Mutating a minibinder against an Arc-like DNA binding domain-containing protein

The target is an Arc-like DNA binding domain-containing protein from Ktedonobacterales.

Target sequence, possibly one domain of the protein: MPEEQSVQLNVWIPKDLKEYLAEKAKQNNKSGMNSVVAELIRQERAREQGEIIEQQSLPVLQEIVRKEVRQALAEQRKDLRDDREEAMEALRKHLNKGFNRIAALSVHIIRNAGIGRRLTYTLLAKAYDAEFATSAFEDAKAKVHRELMSKMKEDDE

Starting binder sequence: SDWERAMEQALSNVVVALHRLIMAQANGDPDGVVEARNDDLDAATDEFLKKVGELTPDQYDAFVDSL

Co-folded model of the target and the binder:
Amino acid sequence: MPEEQSVQLNVWIPKDLKEYLAEKAKQNNKSGMNSVVAELIRQERAREQGEIIEQQSLPVLQEIVRKEVRQALAEQRKDLRDDREEAMEALRKHLNKGFNRIAALSVHIIRNAGIGRRLTYTLLAKAYDAEFATSAFEDAKAKVHRELMSKMKEDDE
Amino acid sequence: SDWERAMEQALSNVVVALHRLIMAQANGDPDGVVEARNDDLDAATDEFLKKVGELTPDQYDAFVDSL
């Protein structure tokens, strides 16, 4: 990775953890403990980012599922009066089809969004540098999160 | 009310099961994991529909209007 602007970090950690960092640094051919720490922090931030994306998609999915269920139940309202067993089977078929459709579209959207993120990151990193590209993605992620939270609050009213 | 909470919980279980299936497929998880997520979704859907079948007509209409 290209070396970016660095600042000093002073911390007190258990001796066994410092020894672990020193061993990792030796395994990386003189990278030094500071490089090991930086990589561990980058890895943890990447993991947290994945968790945030997963959390943000659940409320959207809930809204989509609620609308599909509403449509299915409304369509079967009359039929439930006439033949409940047949209407319940029609509901099952409707929901299975709907959930399969939602899953297929959602997977497609998630994968294409991932491709788009990678291509955009590559373009920004090439046009500027990796730190700028990372910063731009963190800012965009925060803005999307605020938009989703605002829409959730409006729906709760 | 007890029936409203039961319906919302059953629907939430469907949403969670579907979300887990979507994520397993999007992440390229092994076929056995994806199949397990499908089974979980089927089970959650079955339980939801069982509760729908237990609703009175007035409860059914109220639930639809709440969605």
């Amino acid at each position: 990775m290209p070396e970016e602007q660095s600042v000093q970090l002073n911390v007190w950690i258990p001796k066994d953890l410092k020894e672990y960092l020193a061993e990792k640094a030796k395994q990386n051919n003189k990278s030094g403990m500071n490089s090991v720490v930086a990589e561990l922090i980058r890895q943890e931030r990447a993991r947290e980012q994945g968790e945030i994306i997963e959390q943000q998609s659940l409320p959207v999915l809930q809204e989509i599922v609620r609308k599909e269920v509403r449509q299915a139940l409304a369509e079967q309202r009359k039929d439930l009066r006439d033949d409940r067993e047949e209407a319940m089977e029609a509901l099952r078929k409707h929901l299975n089809k709907g959930f399969n459709r939602i899953a297929a579209l959602s997977v497609h959207i998630i994968r294409n969004a991932g491709i788009g993120r990678r291509l955009t990151y590559t373009l920004l990193a090439k046009a500027y540098d990796a730190e700028f590209a990372t910063s731009a993605f963190e800012d965009a992620k925060a803005k999307v999160h605020r938009e989703l939270m605002s829409k959730m609050k409006e729906d709760d009213e | 009310s007890d029936w409203e909470r039961a319906m919302e919980q059953a629907l939430s279980n469907v949403v969670v099961a579907l979300h887990r299936l979507i994520m397993a497929q999007a992440n390229g998880d092994p076929d056995g994991v994806v199949e397990a997520r499908n089974d979980d979704l089927d089970a959650a859907t079955d339980e939801f529909l069982k509760k729908v079948g237990e609703l009175t007509p007035d409860q059914y209409d109220a639930f639809v209007d709440s969605l």

All structures and outcomes here are computed predictions, and none has been tested experimentally.

Trial 1. Four mutations go into the starting binder: Val16 to Lys, Gln25 to Met, Phe63 to Tyr and Leu67 to Phe. Predicted binding is improved, and this becomes the working design. At the binder's C-terminus, Phe67 keeps leucine's contacts with target Val69 and Arg70 and also reaches target Arg66, although binder Ser66 loses its backbone hydrogen bond to that arginine. Tyr63 still rests on target Leu73, Met25 still meets target Val107 and Arg111, and position 16 makes no lasting contact. The broader ring at 67 may help, but its effect is not isolated.

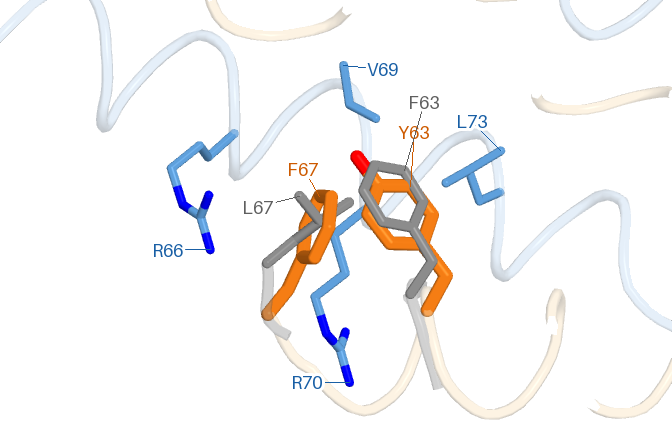
Binder Leu67 to Phe and Phe63 to Tyr beside target Arg66, Val69, Arg70 and Leu73, with old side chains gray, new ones orange and target residues blue. Dashes in these pictures mark polar contacts in a single prediction; only those that persist from model to model count as bonds in the text.

Trial 2. With Lys16 to Leu, Asn38 to Phe, Asp42 to Gln and Phe67 to Leu, the binder scores below the working design. Leu67 gives up packing on target Arg66, and the hydrogen bond from binder Ser66 returns. Leu16 picks up target Leu58, while Phe38 and Gln42 in helix 2 only graze target Asn100 and Asn96, respectively. A large hydrophobic ring with so little to cover could be a liability. None of the four is kept.

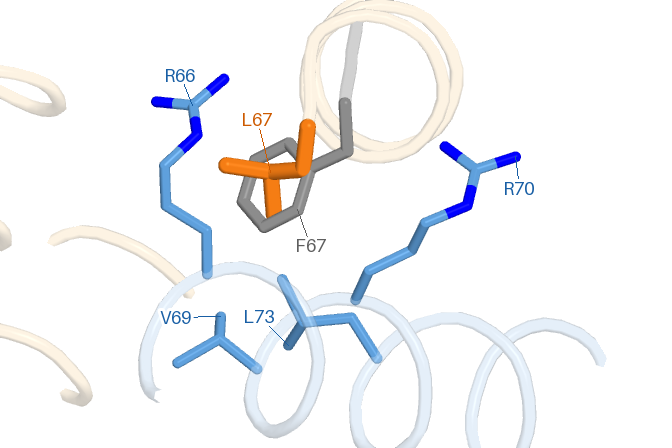
Binder Phe67 to Leu, with target Arg66, Val69, Arg70 and Leu73.

Trial 3. Binder Val15 to Met and Leu41 to Ile make the modelled interaction much weaker, and both are dropped. Met15 in helix 1 touches the same target residues as valine (Leu61, Gln62 and Val65), so its length brings no new partner. Ile41 loses target Phe99, and binder Leu49 loses target Leu95, while binder Arg37 gains a hydrogen bond to target Asn100. Crowding at 15 or beta branching at 41 may disturb how the helices sit.

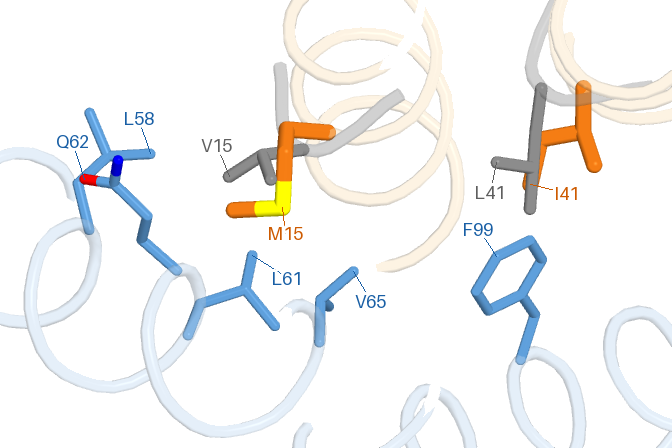
Binder Val15 to Met and Leu41 to Ile, with target Leu61, Gln62, Val65 and Phe99.

Trial 4. The binder takes Glu8 to Gln, Leu49 to Arg, Tyr63 to Asn and Asp65 to Trp. By the model it is far less likely to bind, so the working design stands. The variant cannot be placed reliably, leaving only the old contacts to reason from. Glu8 and Asp65 form salt bridges with target Arg66 and Arg77, Tyr63 covers target Leu73, and Leu49 lies among target Met88, Leu91, Arg92 and Leu95. Removing two acids and adding an arginine plausibly suits this arginine-rich surface poorly.

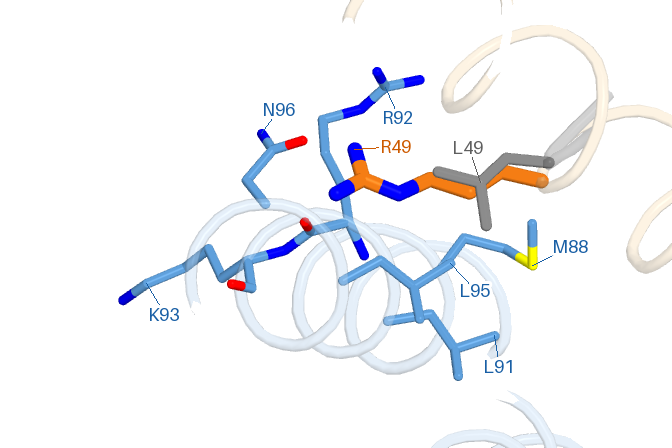
Binder Leu49 to Arg laid onto the working design's pose, with target Met88, Leu91, Arg92 and Leu95.

Trial 5. Leu11 to Tyr and Asp61 to Gln in the binder are predicted to weaken binding, and neither is retained. Leu11 only brushes target Val65, Arg66 and Val69, whereas tyrosine packs against them and hydrogen bonds to the target backbone at Gln62 and Arg66. In helix 3, however, Gln61 trades a salt bridge with target Arg77 for a hydrogen bond, and binder Val64 loses contact with that arginine. The missing charge pair may outweigh what the tyrosine adds.

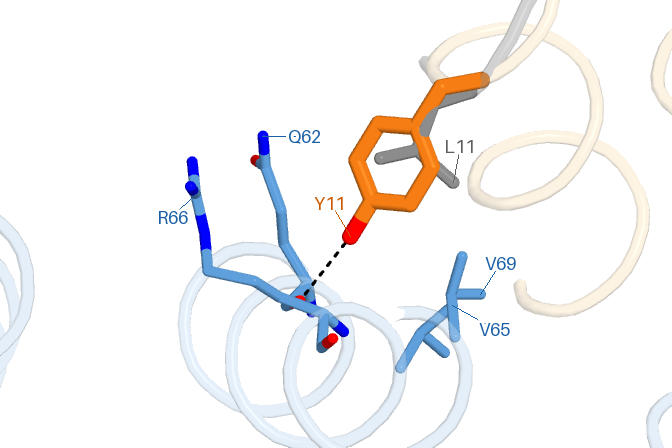
Binder Leu11 to Tyr, with target Gln62, Val65, Arg66 and Val69.

Trial 6. Next come binder Leu11 to Met and Leu49 to Met. Predicted binding is reduced, so both leucines stay. Met11 settles against target Arg66 and Val69, while Met49 holds target Met88, Leu91 and Arg92 but lets go of Leu95. One possible cost is that methionine is more flexible than leucine and loses more freedom on packing.

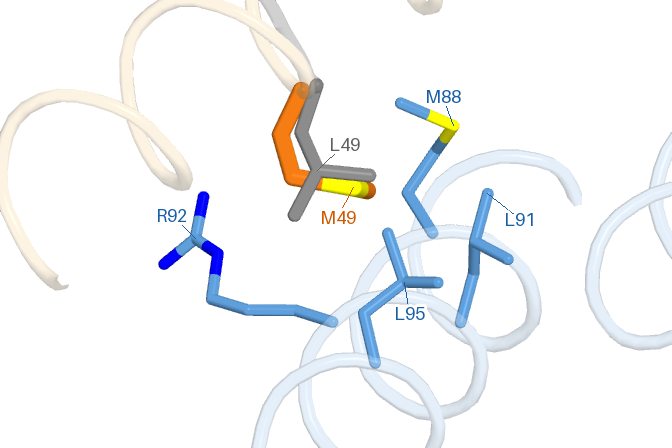
Binder Leu49 to Met, with target Met88, Leu91, Arg92 and Leu95.

Trial 7. With binder Leu21 to Tyr and Tyr60 to Ile, the modelled interaction gets stronger, and both enter the working design. Leu21 has no stable partner, but Tyr21 reaches target Ala103, whose small side chain presumably leaves room for a ring. Ile60 keeps only target Leu80, giving up packing on target Leu73 and Arg77 and a hydrogen bond to the Leu73 backbone. The contacts suggest that position 21 supplies the gain, though neither mutation is tested alone.

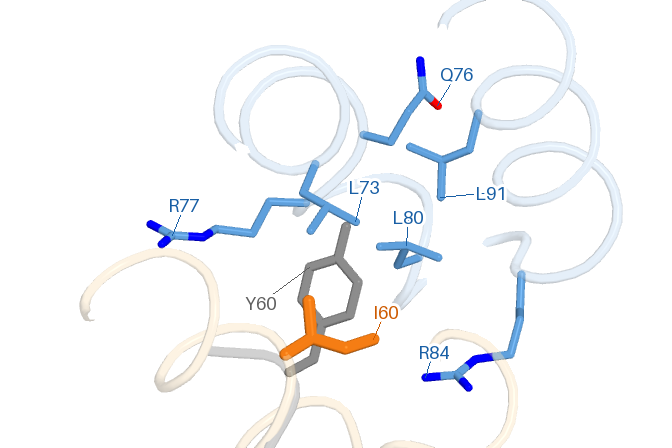
Binder Tyr60 to Ile, with target Leu73, Arg77 and Leu80.

Trial 8. Binder Tyr21 to Arg and Leu55 to Ile leave predicted binding essentially unchanged and are not adopted. Arg21 exchanges packing on target Ala103 for a hydrogen bond to target Asn100. Loop residue 55 bonds to target Arg84 through its backbone, which isoleucine also does. Elsewhere, binder Leu11 and Val52 gain contacts while binder Leu49 loses target Leu95, and these trades may roughly cancel.

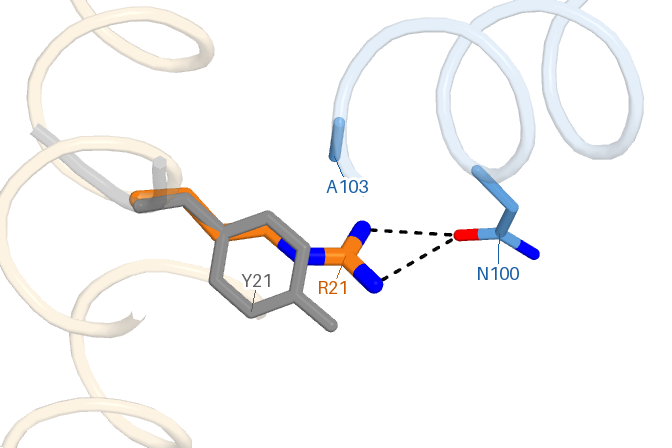
Binder Tyr21 to Arg, with target Asn100 and Ala103.

Trial 9. A binder carrying Val15 to Trp, His19 to Met, Met23 to Asn and Asp61 to His scores far below the working design and is discarded. Trp15 touches target Leu58 in place of Leu61, Met19 keeps histidine's packing on both, and Asn23 loses target Glu54. His61 still contacts target Arg77 and Arg81, but without aspartate's salt bridges. Enlarging residue 15 echoes trial 3 and neutralizing residue 61 echoes trial 5, so both are suspects.

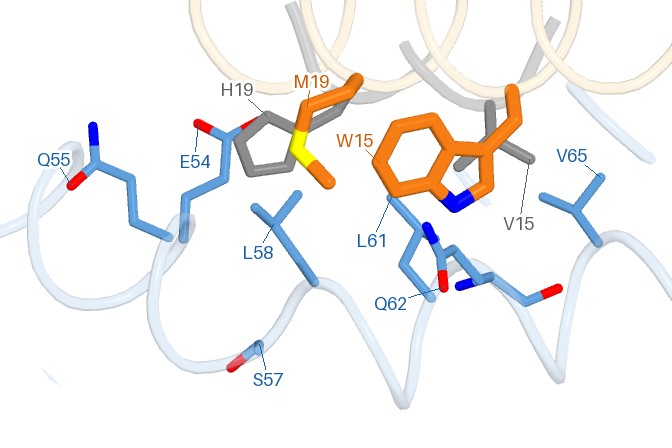
Binder Val15 to Trp and His19 to Met, with target Leu58, Leu61, Gln62 and Val65.

Trial 10. Binder helix 1 receives Leu11 to Tyr, Tyr21 to Asn, Ile22 to Pro and Met25 to Leu. Predicted binding is sharply reduced, and the set is dropped. Tyr11 again bonds to the target backbone and Leu25 keeps methionine's contacts, but Asn21 hardly reaches target Ala103, and Pro22 swaps target Leu61 for Val107. Proline lacks the amide hydrogen a helix needs, so it may distort this one. That would fit the more distant losses at target Arg66, Leu95 and Phe99.

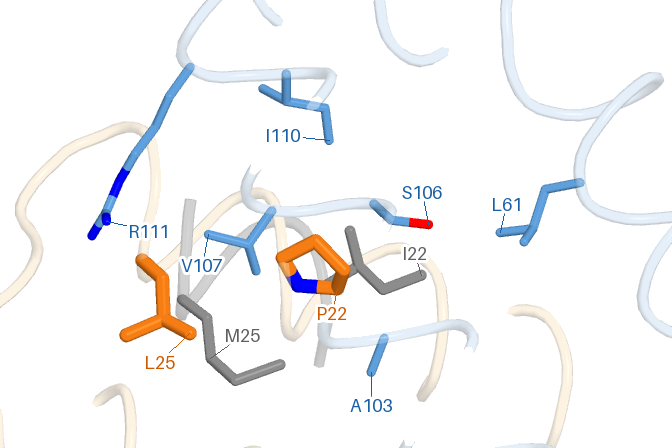
Binder Ile22 to Pro and Met25 to Leu, with target Leu61, Ala103, Ser106, Val107 and Arg111.

Trial 11. Leu49 to Ile and Val52 to Trp, both in binder helix 2, give a design that is less likely to bind, by the model. Ile49 keeps all of leucine's partners. Trp52 leaves target Met88 and spreads over target Leu73, Gln76, Leu80 and Leu91, and further contacts appear elsewhere. The contacts do not explain the decline, and the working design stays as it is.

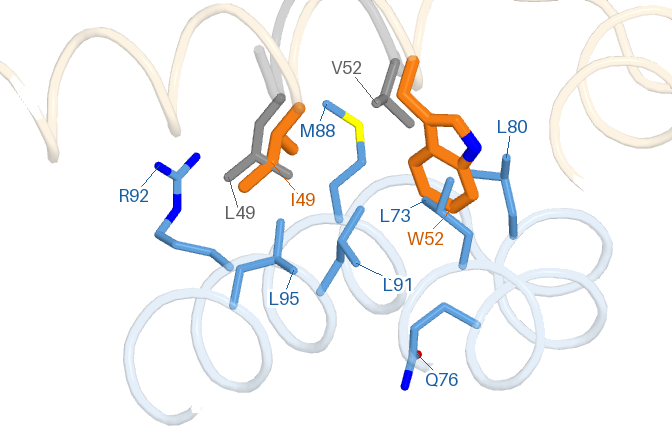
Binder Leu49 to Ile and Val52 to Trp, with target Leu73, Gln76, Leu80, Met88, Leu91 and Leu95.

Trial 12. The binder mutations are Glu8 to Leu, Leu18 to Ile, Thr56 to Lys and Pro57 to Leu. The modelled interaction gets far weaker, so none carries forward. Leu8 loses the salt bridge to target Arg66, and Lys56 brings a positive charge near target Arg84. Ile18 adds target Val65 to Leu61 and Phe99, and Leu57 adds target Leu80 to Arg81. Since packing is not lost, the cost may lie in charge, or in removing the proline that starts helix 3.

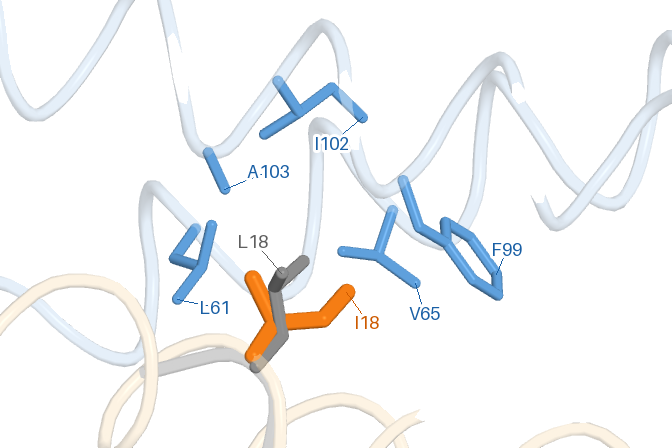
Binder Leu18 to Ile, with target Leu61, Val65 and Phe99.

Trial 13. Together, binder Leu18 to Met, Leu55 to Asp and Val64 to Arg are predicted to weaken binding greatly, and they are set aside. Met18 extends to target Val65 and Ile102, while binder Leu41 loses target Phe99. Asp55 keeps the backbone bond to target Arg84. Arg64 retains target Leu73 but leaves Arg77 for Arg70 and Ala74, and binder Asp65 loses its salt bridge to target Arg77. Added positive charge among the target's arginines is again a plausible cause.

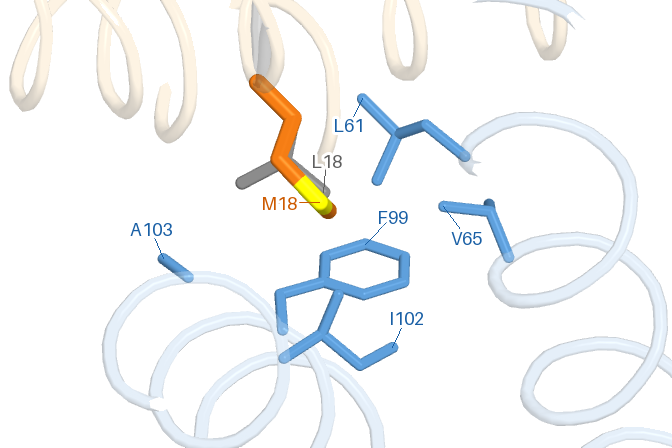
Binder Leu18 to Met, with target Leu61, Val65, Phe99 and Ile102.

Trial 14. With Met25 to Leu and Phe67 to Leu, the binder scores about level with the working design, which is retained. Both leucines keep their predecessors' partners. The backbone bond from binder Ser66 returns, while the salt bridges from binder Glu8 and Asp65 disappear. The ring at 67 looks dispensable here, which cautions against crediting it for trial 1 or blaming its removal for trial 2.

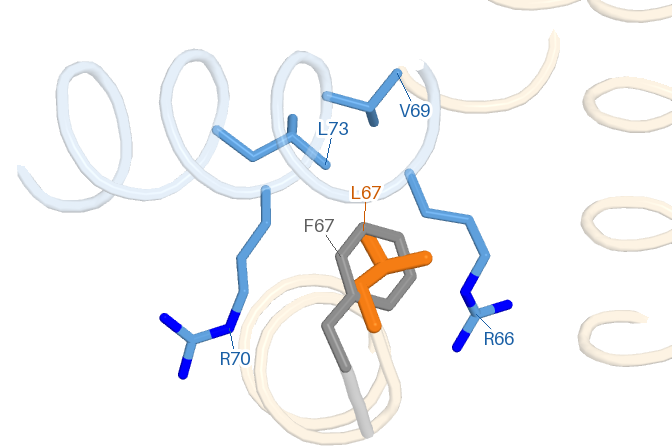
Binder Phe67 to Leu, shown against target Arg66, Val69, Arg70 and Leu73.

Trial 15. After binder Glu8 to Asp and Met25 to Lys, predicted binding is about the same, and neither is kept. The shorter Asp8 no longer reaches target Arg66, suggesting that this salt bridge matters little. Lys25 packs on target Val107 and bonds through its backbone to target Arg111, just as glutamine, methionine and leucine do. A stretch of aliphatic side chain seems to be enough there.

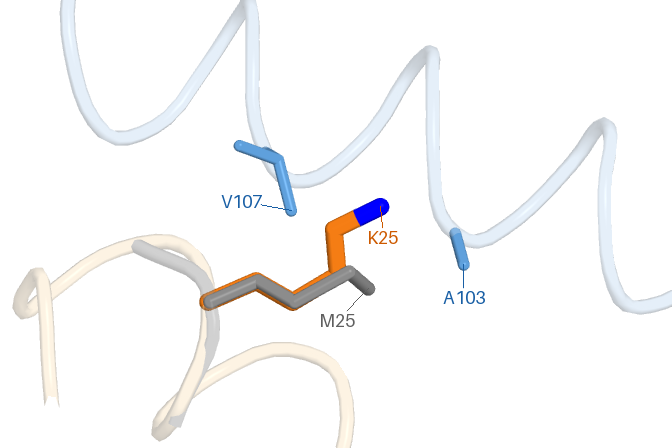
Binder Met25 to Lys, with target Ala103 and Val107.

Trial 16. Tyr21 to Lys, Met23 to Ile and Val52 to Ser make the binder much less likely to bind, by the model, and are rejected. Lys21 trades target Ala103 for a hydrogen bond to Asn100, and Ile23 shifts from target Glu54 to Gly50. Ser52 only skims target Met88, where valine packs, and binder Leu49 loses target Leu95. Arginine at 21 makes a similar trade without net harm in trial 8, so suspicion falls on position 23 or on a polar serine facing a hydrophobic patch.

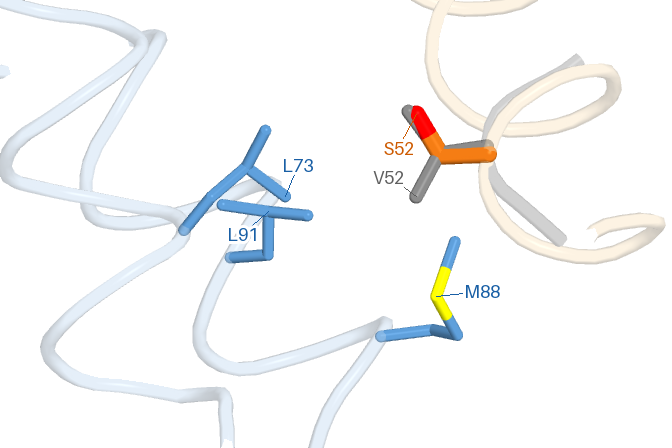
Binder Val52 to Ser, with target Leu73, Met88 and Leu91.

Trial 17. The binder takes Asn38 to Lys, Leu49 to His and Ile60 to Tyr. The combination is predicted to strengthen binding and becomes the working design. His49 gives up target Leu95 but still packs on Met88, Leu91 and Arg92, and it adds a hydrogen bond to the Met88 backbone. Tyr60 recovers its packing on target Leu73 and Arg77 and its bond to the Leu73 backbone, while Lys38 just grazes target Asn100. Binder Val52, Asp61 and Phe67 gain contacts, whereas Glu8 loses its salt bridge and Leu18 and Leu41 leave target Phe99. Rings that both pack and hydrogen bond may suit this partly polar surface.

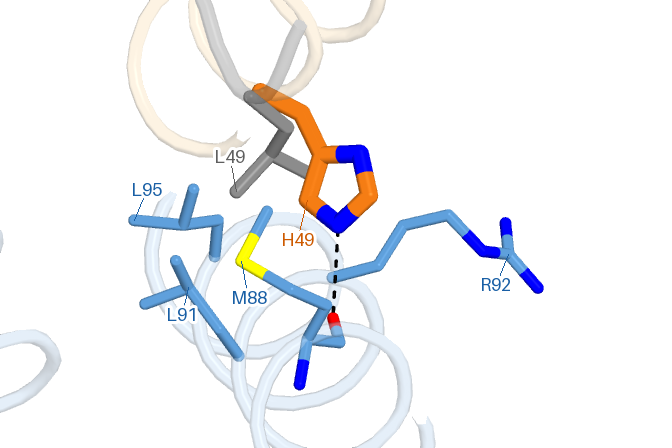
Binder Leu49 to His, with target Met88, Leu91, Arg92 and Leu95.

Trial 18. With binder Leu11 to Trp, Leu55 to Gln and Asp65 to Val, predicted binding is greatly reduced, and the working design stands. No dependable pose emerges, so the new contacts are unknown. Tryptophan may be too bulky where Leu11 lightly touches target Val65, Arg66 and Val69, and valine cannot replace Asp65's salt bridge with target Arg77. Leu55 bonds to target Arg84 through its backbone, so any cost there may be indirect.

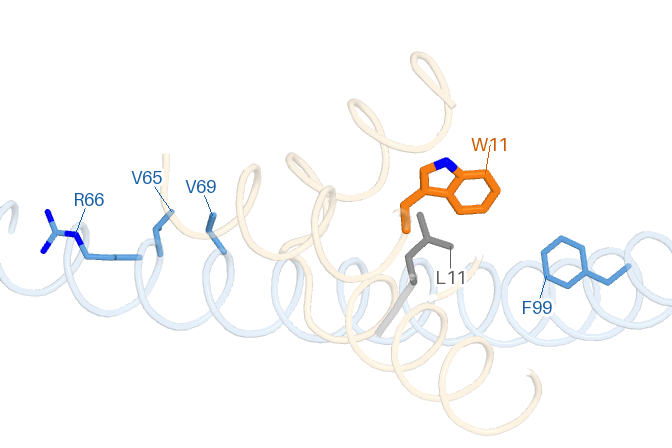
Binder Leu11 to Trp, with target Val65, Arg66, Val69 and Phe99.

Trial 19. A binder with Glu35 to Ala, Lys38 to Asn and His49 to Leu scores below the working design and is not kept. Leu49 regains target Leu95 but loses the hydrogen bond to target Met88, and neither Ala35 nor Asn38 has a lasting partner. Binder Leu18 and Leu41 return to target Phe99 and binder Asp46 pairs with target Arg92, while binder Thr45, Val52 and Asp61 lose contacts. Because Tyr60 remains, His49 or Lys38 probably contributes in trial 17, although the mutation at 35 clouds the comparison.

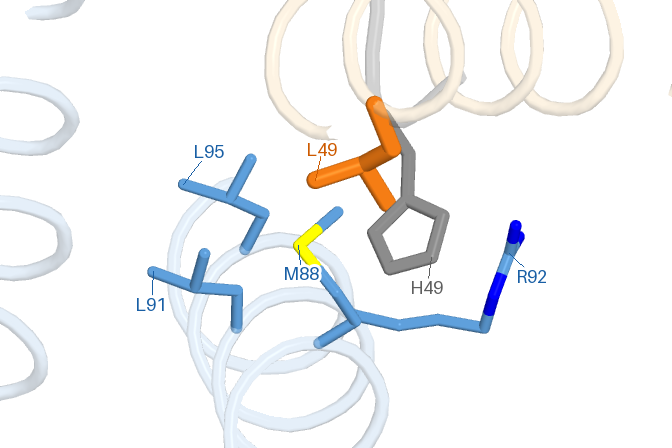
Binder His49 to Leu, with target Met88, Leu91, Arg92 and Leu95.

The best design overall comes from trial 17. It scores far above the start, with a confidently predicted interface. Its net mutations are Val16 to Lys, Leu21 to Tyr, Gln25 to Met, Asn38 to Lys, Leu49 to His, Phe63 to Tyr and Leu67 to Phe.

Final binder sequence: SDWERAMEQALSNVVKALHRYIMAMANGDPDGVVEARKDDLDAATDEFHKKVGELTPDQYDAYVDSF

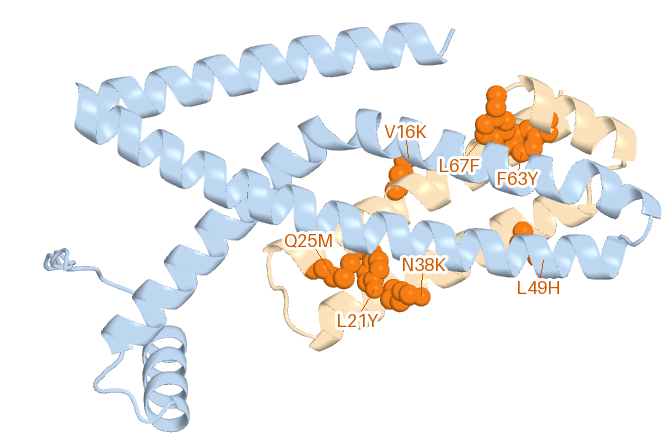
The whole final complex, with the target pale blue, the binder pale orange and side chains that differ from the start as orange spheres.

Every trial combines mutations, so preferences at single positions are inferences. In binder helix 1, the predictions favor compact hydrophobic residues at 15, 18 and 22 around target Leu61, with Val14 on target Phe99, Tyr21 over target Ala103 and Met23 against target Ile53 and Glu54. In helix 2 they favor valine at 52 against target Leu73, Met88 and Leu91, and histidine at 49, which combines packing with a hydrogen bond. In helix 3 they favor Tyr60, Tyr63 and Val64 around target Leu73, with aspartates at 58, 61 and 65 facing target Arg77 and Arg81. Binder positions 25 and 67 tolerate some variety, and the salt bridge from Glu8 appears optional.

The predictions disfavor binders that enlarge residues 11, 15 or 52, put serine at 52 or proline within helix 1, remove the acid at 61 or 65, or place arginine at 49 or 64 beside the target's own arginines. Extra contacts alone are a poor guide, since several variants gain them while predicted binding falls.